# Mutating an antibody Fv against a streptococcal transposase protein

Target, the Bacillus transposase protein from Streptococcus (residues unprefixed): MGVTYSAAESKALIQAMTNNIQIANEITDRLSSGCDHLIASLDSGELQGAAYTAGKGLFTAIIIPSIKKLQAAIDAIQVELTTYSKGRCSDFQIRNPGS

Starting Fv (heavy chain H: and light chain L:, each numbered sequentially): VH: QVQLVQSGAEVVKPGASVKVSCKASGYTFTYDDIHWVRQAPGQGLEWIGSIDPHDGDANYAQKFQGRATLTVDTSISTAYMELSRLRSDDTAVYYCTRTPEFGPTREGVWGKGTTVTVSS VL: DIVMTQTPLSLSVTPGQPASISCKSSQSKLYVNSNRYLSWYLQKPGQSPQSLIYKGSNRYSGVPDRFSGSGSGTDFTLKISRVEAEDVGVYYCGQDFATLYTFGSGTKVEIK

Computed backbone of the complex, before any changes:
Amino acid sequence: MGVTYSAAESKALIQAMTNNIQIANEITDRLSSGCDHLIASLDSGELQGAAYTAGKGLFTAIIIPSIKKLQAAIDAIQVELTTYSKGRCSDFQIRNPGS
Amino acid sequence: QVQLVQSGAEVVKPGASVKVSCKASGYTFTYDDIHWVRQAPGQGLEWIGSIDPHDGDANYAQKFQGRATLTVDTSISTAYMELSRLRSDDTAVYYCTRTPEFGPTREGVWGKGTTVTVSS
Amino acid sequence: DIVMTQTPLSLSVTPGQPASISCKSSQSKLYVNSNRYLSWYLQKPGQSPQSLIYKGSNRYSGVPDRFSGSGSGTDFTLKISRVEAEDVGVYYCGQDFATLYTFGSGTKVEIK
Repeated sequence: MGVTYSAAESKALIQAMTNNIQIANEITDRLSSGCDHLIASLDSGELQGAAYTAGKGLFTAIIIPSIKKLQAAIDAIQVELTTYSKGRCSDFQIRNPGS
Repeated sequence: QVQLVQSGAEVVKPGASVKVSCKASGYTFTYDDIHWVRQAPGQGLEWIGSIDPHDGDANYAQKFQGRATLTVDTSISTAYMELSRLRSDDTAVYYCTRTPEFGPTREGVWGKGTTVTVSS
Repeated sequence: DIVMTQTPLSLSVTPGQPASISCKSSQSKLYVNSNRYLSWYLQKPGQSPQSLIYKGSNRYSGVPDRFSGSGSGTDFTLKISRVEAEDVGVYYCGQDFATLYTFGSGTKVEIK
């Protein structure tokens, strides 16, 4: 015997997760656009010397890798939504394609 | 400006391995994933896998899992694709390409390709 | 496994006329922002592929504005508003989702 969901509960959960993924994609796009502007400033010559070195180091080591990992996590959640929407209890295992 | 320069053509025997290099210049190597794509004679494009140069995390098409190995050497801005246990149907041109996800200028750049010929 | 199906397989166009290429994904469960994960490429005769469109509708640097991409759900379209001789080649779509990438079957564009 497995756990079953009502049709109304399953629809509500899928819709809520869909909305959250859409919001998360919008946030990631805004972060990437912000990075584009700042990278343009770094490449324009407006920053030089120590400020240039510090800014480029921050983007290379922290900011850009973090945004890439955030997007990968959002995509993984969408995969899990697909698994859930196919929904039997024996198939309820959450796939986690990466950390 | 942005370039991906690949190693030269290879002729190898069945059962052997090949390692193709892809040297990047003109951008910060660790910003973007490197993808490897092949094209058999007269055929379309086939994705092999991708690698994030920042941490070396790689993903592979199921067909190549266990045979393809993607690596990077960030000290020389170079990505590598190794394909083992070669067969005649592995004869193809192998391309590297970058997926530019950051910066105001999105330059989609492909290497010129490395021809790998598997013949007995 | 995801399959990306392109139509038509080939297309002959009079210079200056529009062209339209369709790409359909077998990924019916990519519900959210499916266009975001689609790209378009051109391979001119004897050359490496070149990148045209990313995130469904954004042109890569240097790509002429006669190229435009659109789509949603599983259906995607590349349009060329006025085909020029240099646009000859094979066009591919590609979907990059959940750490996997799949190319479309290809569409050959020729000049009449």

All structures and binding changes here were computed, not measured.

## 1. H:H54F/L:S28H

The predicted binding outlook for H:H54F/L:S28H was positive. In CDR-H2, H:Phe54 lay against Ala61 and Pro65, as the histidine had. In CDR-L1, H:Phe54's fellow mutation supplied a ring, L:His28, that reached Thr82 and Lys86, where serine had made no lasting contact. Either change could have buried more surface. This variant became the template.

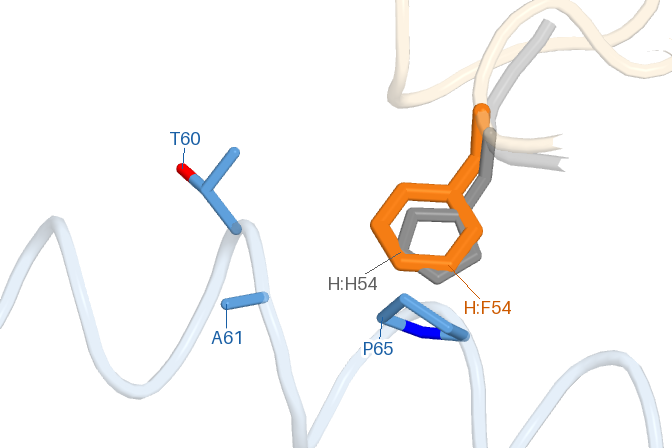
H:H54F near Thr60, Ala61 and Pro65, with the old side chain gray, the new one orange and target residues blue. Dashes in these pictures mark polar contacts in a single prediction; only those that persist from model to model count as bonds in the text.

## 2. H:D52H/H:G103Y/L:Y31I/L:F97N

In the H:D52H/H:G103Y/L:Y31I/L:F97N variant, the predicted interaction was greatly weakened, and no reliable complex emerged. Histidine lacked the negative charge that had paired H:Asp52 with Lys68. Tyrosine added bulk where the H:Gly103 backbone had hydrogen-bonded to Asp36, and asparagine replaced a ring resting on Asp75, Gln78 and Val79. L:Tyr31 had only grazed Gln78. The template was kept.

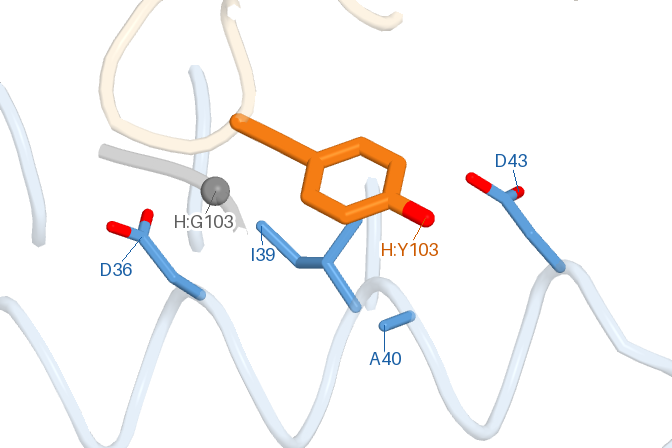
H:G103Y near Asp36, Ile39, Ala40 and Asp43.

## 3. H:P104S/L:R36Y

The H:P104S/L:R36Y pair severely compromised predicted affinity, leaving the binding position uncertain. H:Pro104 had rested on Ala40. L:Arg36 had lain against Asn25, formed a salt bridge with Asp29 and hydrogen-bonded to Gln71. A neutral tyrosine probably could not serve all these partners, although serine may also have loosened CDR-H3.

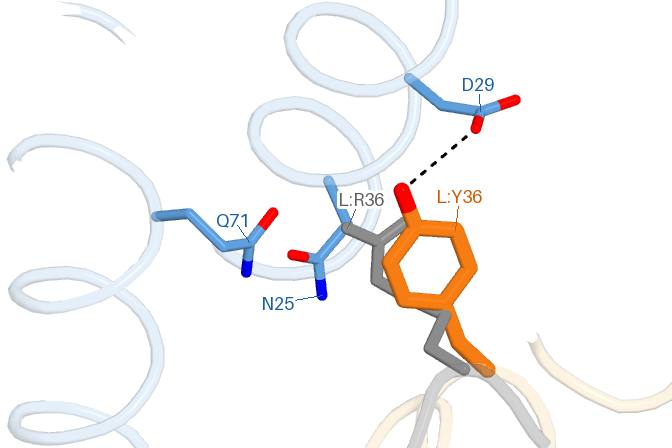
L:R36Y near Asn25, Asp29 and Gln71.

## 4. H:R106Y/L:N33H/L:R36I/L:A98L

With H:R106Y/L:N33H/L:R36I/L:A98L, predicted affinity worsened sharply, and the model found no convincing fit. The lost arginines had paired with acidic target residues, H:Arg106 with Asp36 and L:Arg36 with Asp29, so removing positive charge was a plausible cause. L:Asn33 had also hydrogen-bonded to Asn25, while L:Ala98 had merely brushed Asp75 and Val79.

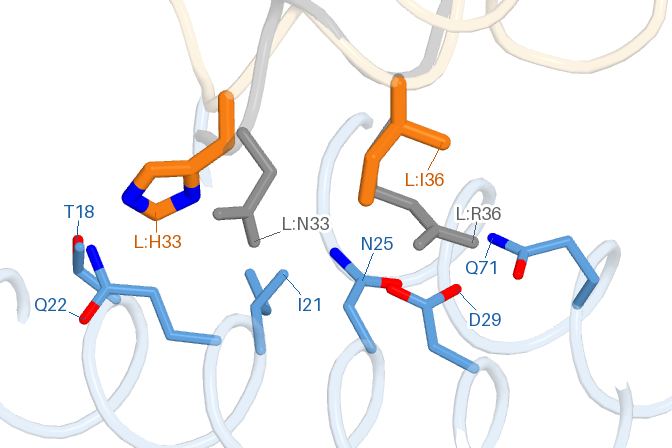
L:N33H/L:R36I, overlaid on the template's pose, near Gln22, Asn25, Asp29 and Gln71.

## 5. H:Y31L/H:F102I/H:G103D/L:Y31T

The computed effect of H:Y31L/H:F102I/H:G103D/L:Y31T was highly unfavorable for binding, with no dependable structure. H:Tyr31 had covered Thr60 and Ile64, and H:Phe102 had covered Ile64, Ile67 and Lys68. Smaller aliphatic side chains may have filled this largely nonpolar patch poorly. Aspartate at H:103 also risked repelling Asp36, whereas L:Tyr31 had little contact to lose.

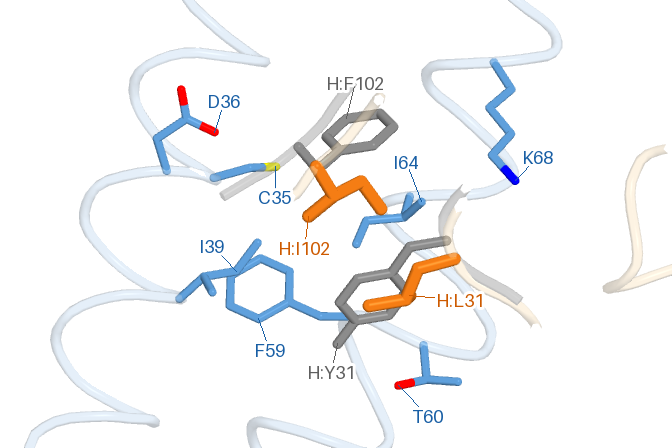
H:F102I/H:Y31L, overlaid on the template's pose, near Ile39, Thr60, Ile64 and Lys68.

## 6. H:Y31L/H:P104A

In the computational screen, H:Y31L/H:P104A was predicted to weaken binding. H:Leu31 retained the packing on Thr60 and Ile64 and the backbone hydrogen bond to Lys68, but lacked tyrosine's hydrogen bond to Thr60. H:Ala104 only skimmed Ala40, where proline had sat firmly.

Elsewhere, the bonds from H:Thr30 to Lys68 and L:Asn33 to Asn25 disappeared, as did the contact of L:Leu30 with Ile14. Gains, including a salt bridge from H:Asp33 to Lys68, apparently did not compensate. The template stayed unchanged.

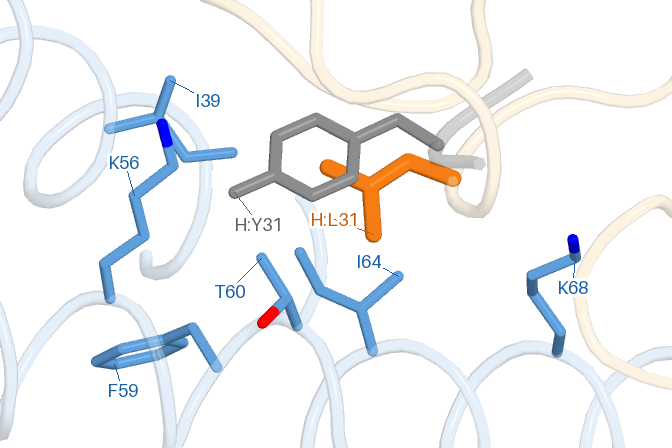
H:Y31L near Thr60, Ile64 and Lys68.

## 7. H:Y31S/H:F102I/L:R36T/L:A98S

For H:Y31S/H:F102I/L:R36T/L:A98S, the predicted binding outlook was strongly negative, and the Fv could not be placed reliably. Both rings over Ile64 were gone, along with the charge that had faced Asp29. Serine and threonine can form hydrogen bonds, but were probably too short to stand in for tyrosine and arginine. L:A98S altered only a marginal contact.

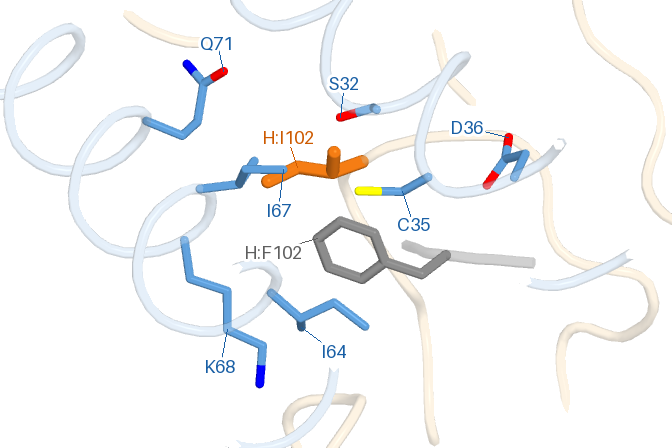
H:F102I, overlaid on the template's pose, near Ile64, Ile67 and Lys68.

## 8. H:F54H/H:R106K/L:N35D/L:F97Y

In the H:F54H/H:R106K/L:N35D/L:F97Y variant, the modelled interaction was strengthened. In CDR-L3, phenylalanine had lain on Asp75, Gln78 and Val79. L:Tyr97 instead lay on Val79 and Thr82 and hydrogen-bonded to Thr82, a plausible benefit of its hydroxyl. H:Lys106 preserved the salt bridge with Asp36, the restored H:His54 touched Pro65, and position L:35 remained out of regular contact.

H:Tyr31 also gained Ile39, and L:Leu30 and L:Tyr31 engaged Gln78, although H:Asp55 lost a salt bridge with Lys69. No mutation could be credited alone, and all were carried into the new template.

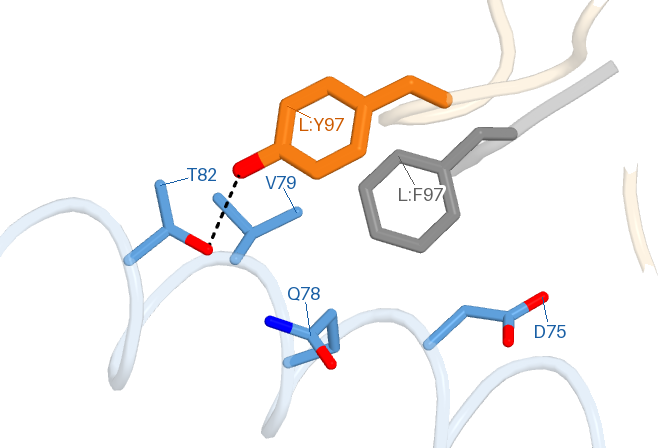
L:F97Y near Asp75, Gln78, Val79 and Thr82.

## 9. H:F102V/H:G103D

The H:F102V/H:G103D pair heavily compromised computed affinity and yielded no trustworthy complex. Valine offered much less surface than phenylalanine to Ile64, Ile67 and Lys68. Aspartate put a negative side chain where the glycine backbone had bonded to Asp36. Poor packing, crowding or repulsion could each have contributed.

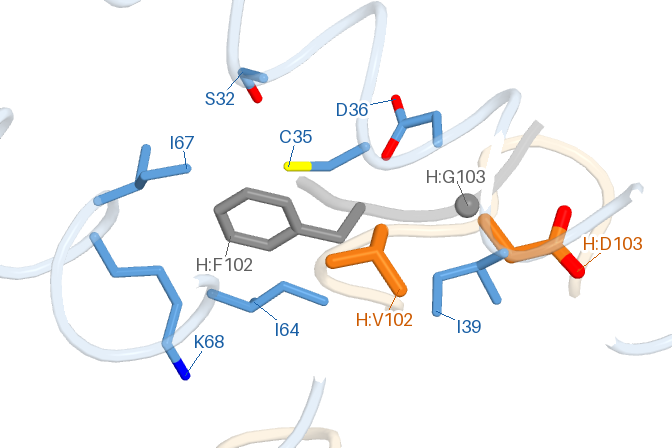
H:F102V/H:G103D near Asp36, Ile64, Ile67 and Lys68.

## 10. H:Y31L/H:H54L/L:Y31S/L:N33H

Predicted affinity worsened greatly with H:Y31L/H:H54L/L:Y31S/L:N33H, and the docking arrangement was unresolved. The mutations removed rings from the surface around Ile39, Thr60 and Ile64, from Pro65 and from Gln78, and replaced the amide bonded to Asn25. Since H:Y31L had kept its main contacts in variant 6, the other mutations probably shared the responsibility.

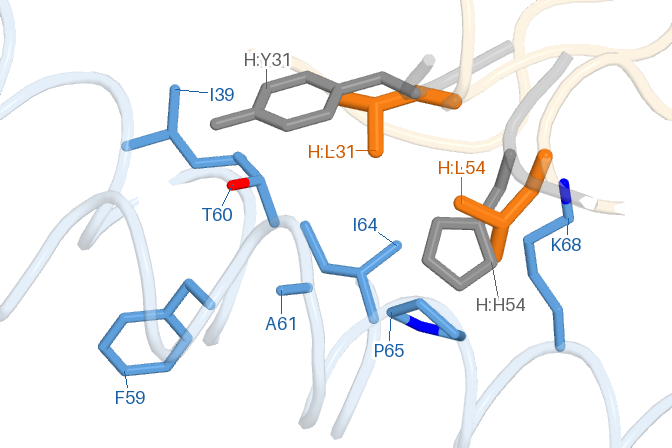
H:Y31L/H:H54L near Ile39, Thr60, Ile64 and Pro65.

## 11. H:F102D/H:G103F/H:K106Y/L:Y37N

H:F102D/H:G103F/H:K106Y/L:Y37N was computed to be very unfavorable for binding, and no credible binding mode remained. Aspartate brought a charge to the greasy Ile64 and Ile67 patch, where burial would be costly. Near Asp36, glycine gave way to a bulky ring and lysine's charge was removed. L:Asn37 was probably too short to reproduce tyrosine's packing and hydrogen bond with Asp75.

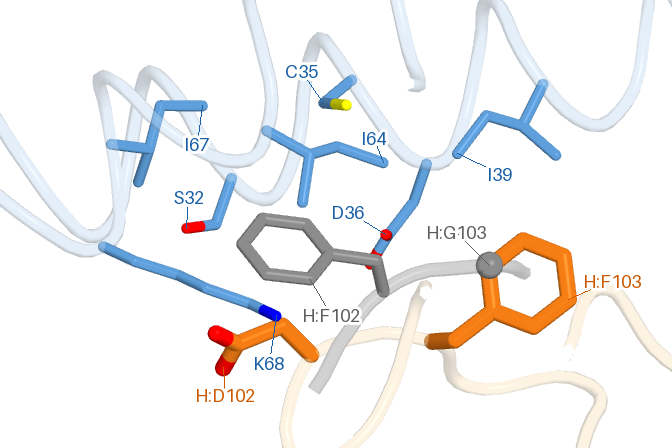
H:F102D/H:G103F, overlaid on the template's pose, near Asp36, Ile64, Ile67 and Lys68.

## 12. H:P100A/H:E101R/H:T105D/L:H28S

The screen predicted that H:P100A/H:E101R/H:T105D/L:H28S would strengthen binding. H:Glu101 had grazed the like-charged Asp36, whereas H:Arg101 lay against Lys68. Relief of repulsion and added packing may have helped. Positions H:100 and H:105 had no persistent target contact before or after, so contacts did not explain any effect they had.

Restoring L:Ser28 gave up Lys86 and most of the contact with Thr82, suggesting that these were dispensable. This variant became the template.

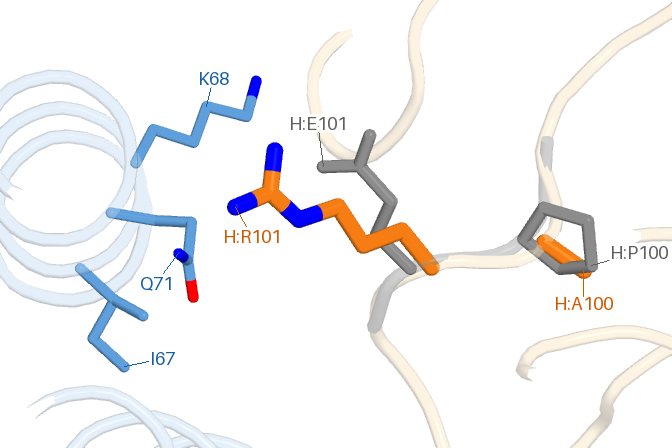
H:E101R/H:P100A near Ile67, Lys68 and Gln71.

## 13. H:G103W/L:V32S/L:R36Y/L:Y37R

The predicted binding outlook for H:G103W/L:V32S/L:R36Y/L:Y37R was much poorer, and the Fv shifted on the target. H:Trp103 lost the backbone bond to Asp36. L:Val32 had nestled among Thr18, Ile21, Gln22 and Gln78, but serine only brushed Gln22. L:Tyr36 touched Asp29 without arginine's salt bridge or its hydrogen bonds to Asn25 and Gln71.

L:Arg37 formed a salt bridge with Asp75 in place of tyrosine's hydrogen bonds to Gln71 and Asp75, and H:Asp33 paired with Lys68. These new charge pairs apparently could not offset the losses.

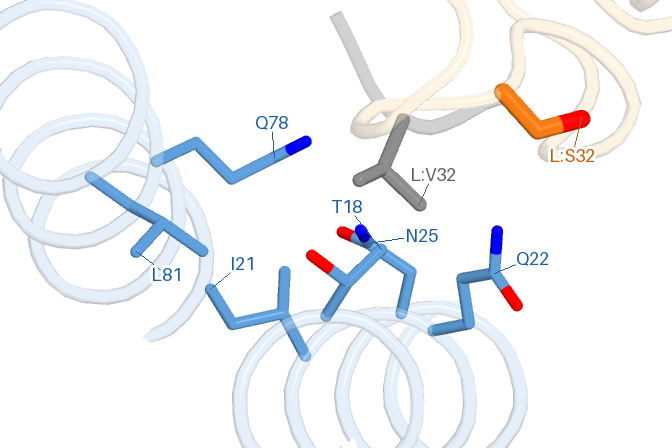
L:V32S near Thr18, Ile21, Gln22 and Gln78.

## 14. H:R101G/H:G103S/L:Y31G/L:Y97H

In the H:R101G/H:G103S/L:Y31G/L:Y97H variant, the computed interaction was far weaker, with no well-defined complex. The new glycines removed side chains that had leaned on Lys68 and Gln78, and may have made their loops floppier. Histidine had less reach than L:Tyr97, which had contacted Val79 and Thr82. Even serine might have disturbed the close approach of H:103 to Asp36.

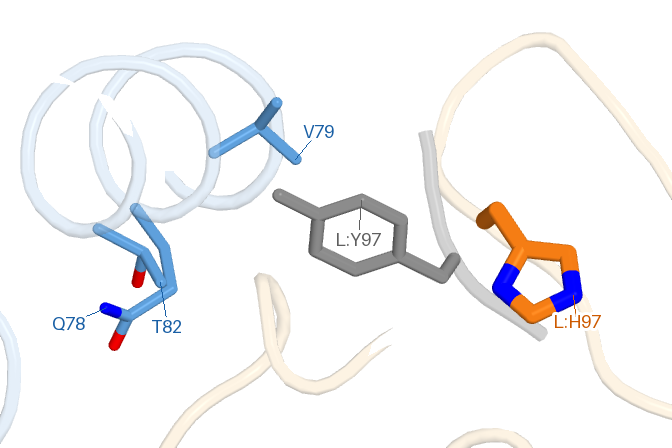
L:Y97H near Gln78, Val79 and Thr82.

## 15. H:R101K/H:G103K

The H:R101K/H:G103K pair greatly compromised predicted affinity. H:Lys101 did not maintain arginine's contact with Lys68. H:Lys103 lay against Asp36 but, despite the opposite charge, formed no salt bridge, and the backbone hydrogen bond was lost. H:Pro104 also left Ile39, and H:Thr28 left Lys56. Room for the backbone seemed to matter more at H:103 than charge, although neither mutation was tested alone.

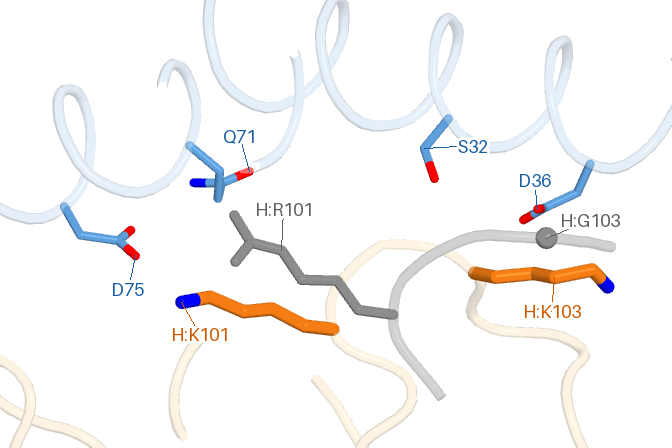
H:R101K/H:G103K, with the template overlaid on the new pose, near Ser32, Asp36, Gln71 and Asp75.

## The resulting design and the target's preferences

Variant 12 was the best design overall, with a confidently modelled interface and much better predicted binding than the starting Fv. Its net mutations were H:P100A/H:E101R/H:T105D/H:R106K/L:N35D/L:F97Y.

Final sequence: VH: QVQLVQSGAEVVKPGASVKVSCKASGYTFTYDDIHWVRQAPGQGLEWIGSIDPHDGDANYAQKFQGRATLTVDTSISTAYMELSRLRSDDTAVYYCTRTARFGPDKEGVWGKGTTVTVSS VL: DIVMTQTPLSLSVTPGQPASISCKSSQSKLYVNSDRYLSWYLQKPGQSPQSLIYKGSNRYSGVPDRFSGSGSGTDFTLKISRVEAEDVGVYYCGQDYATLYTFGSGTKVEIK

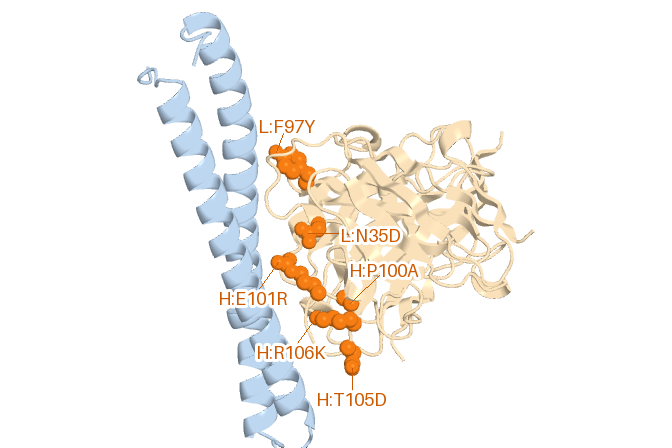
The final complex, with the target pale blue, the Fv pale orange and side chains that differ from the start as orange spheres.

On this helical target, the predictions favored aromatic rings at H:31 and H:102 over Ile64, proline at H:104 against Ile39 and Ala40, and a compact nonpolar valine at L:32 beside Ile21. They also favored complementary charges: H:Asp52 for Lys68, lysine or arginine at H:106 for Asp36, and L:Arg36, alongside L:Lys55, for Asp29. Hydrogen bonds from L:Asn33 to Asn25, L:Tyr37 to Gln71 and Asp75, and L:Tyr97 to Thr82 completed the interface. Arginine at H:101 belonged to the best combination, while H:54 and L:28 tolerated some variation.

The predictions argued against shrinking the central rings, removing the charges facing Asp29 and Asp36, or adding any side chain at H:Gly103. Every variant that replaced this glycine fared far worse. Because mutations always came in groups, these preferences remain inferences from recurring patterns.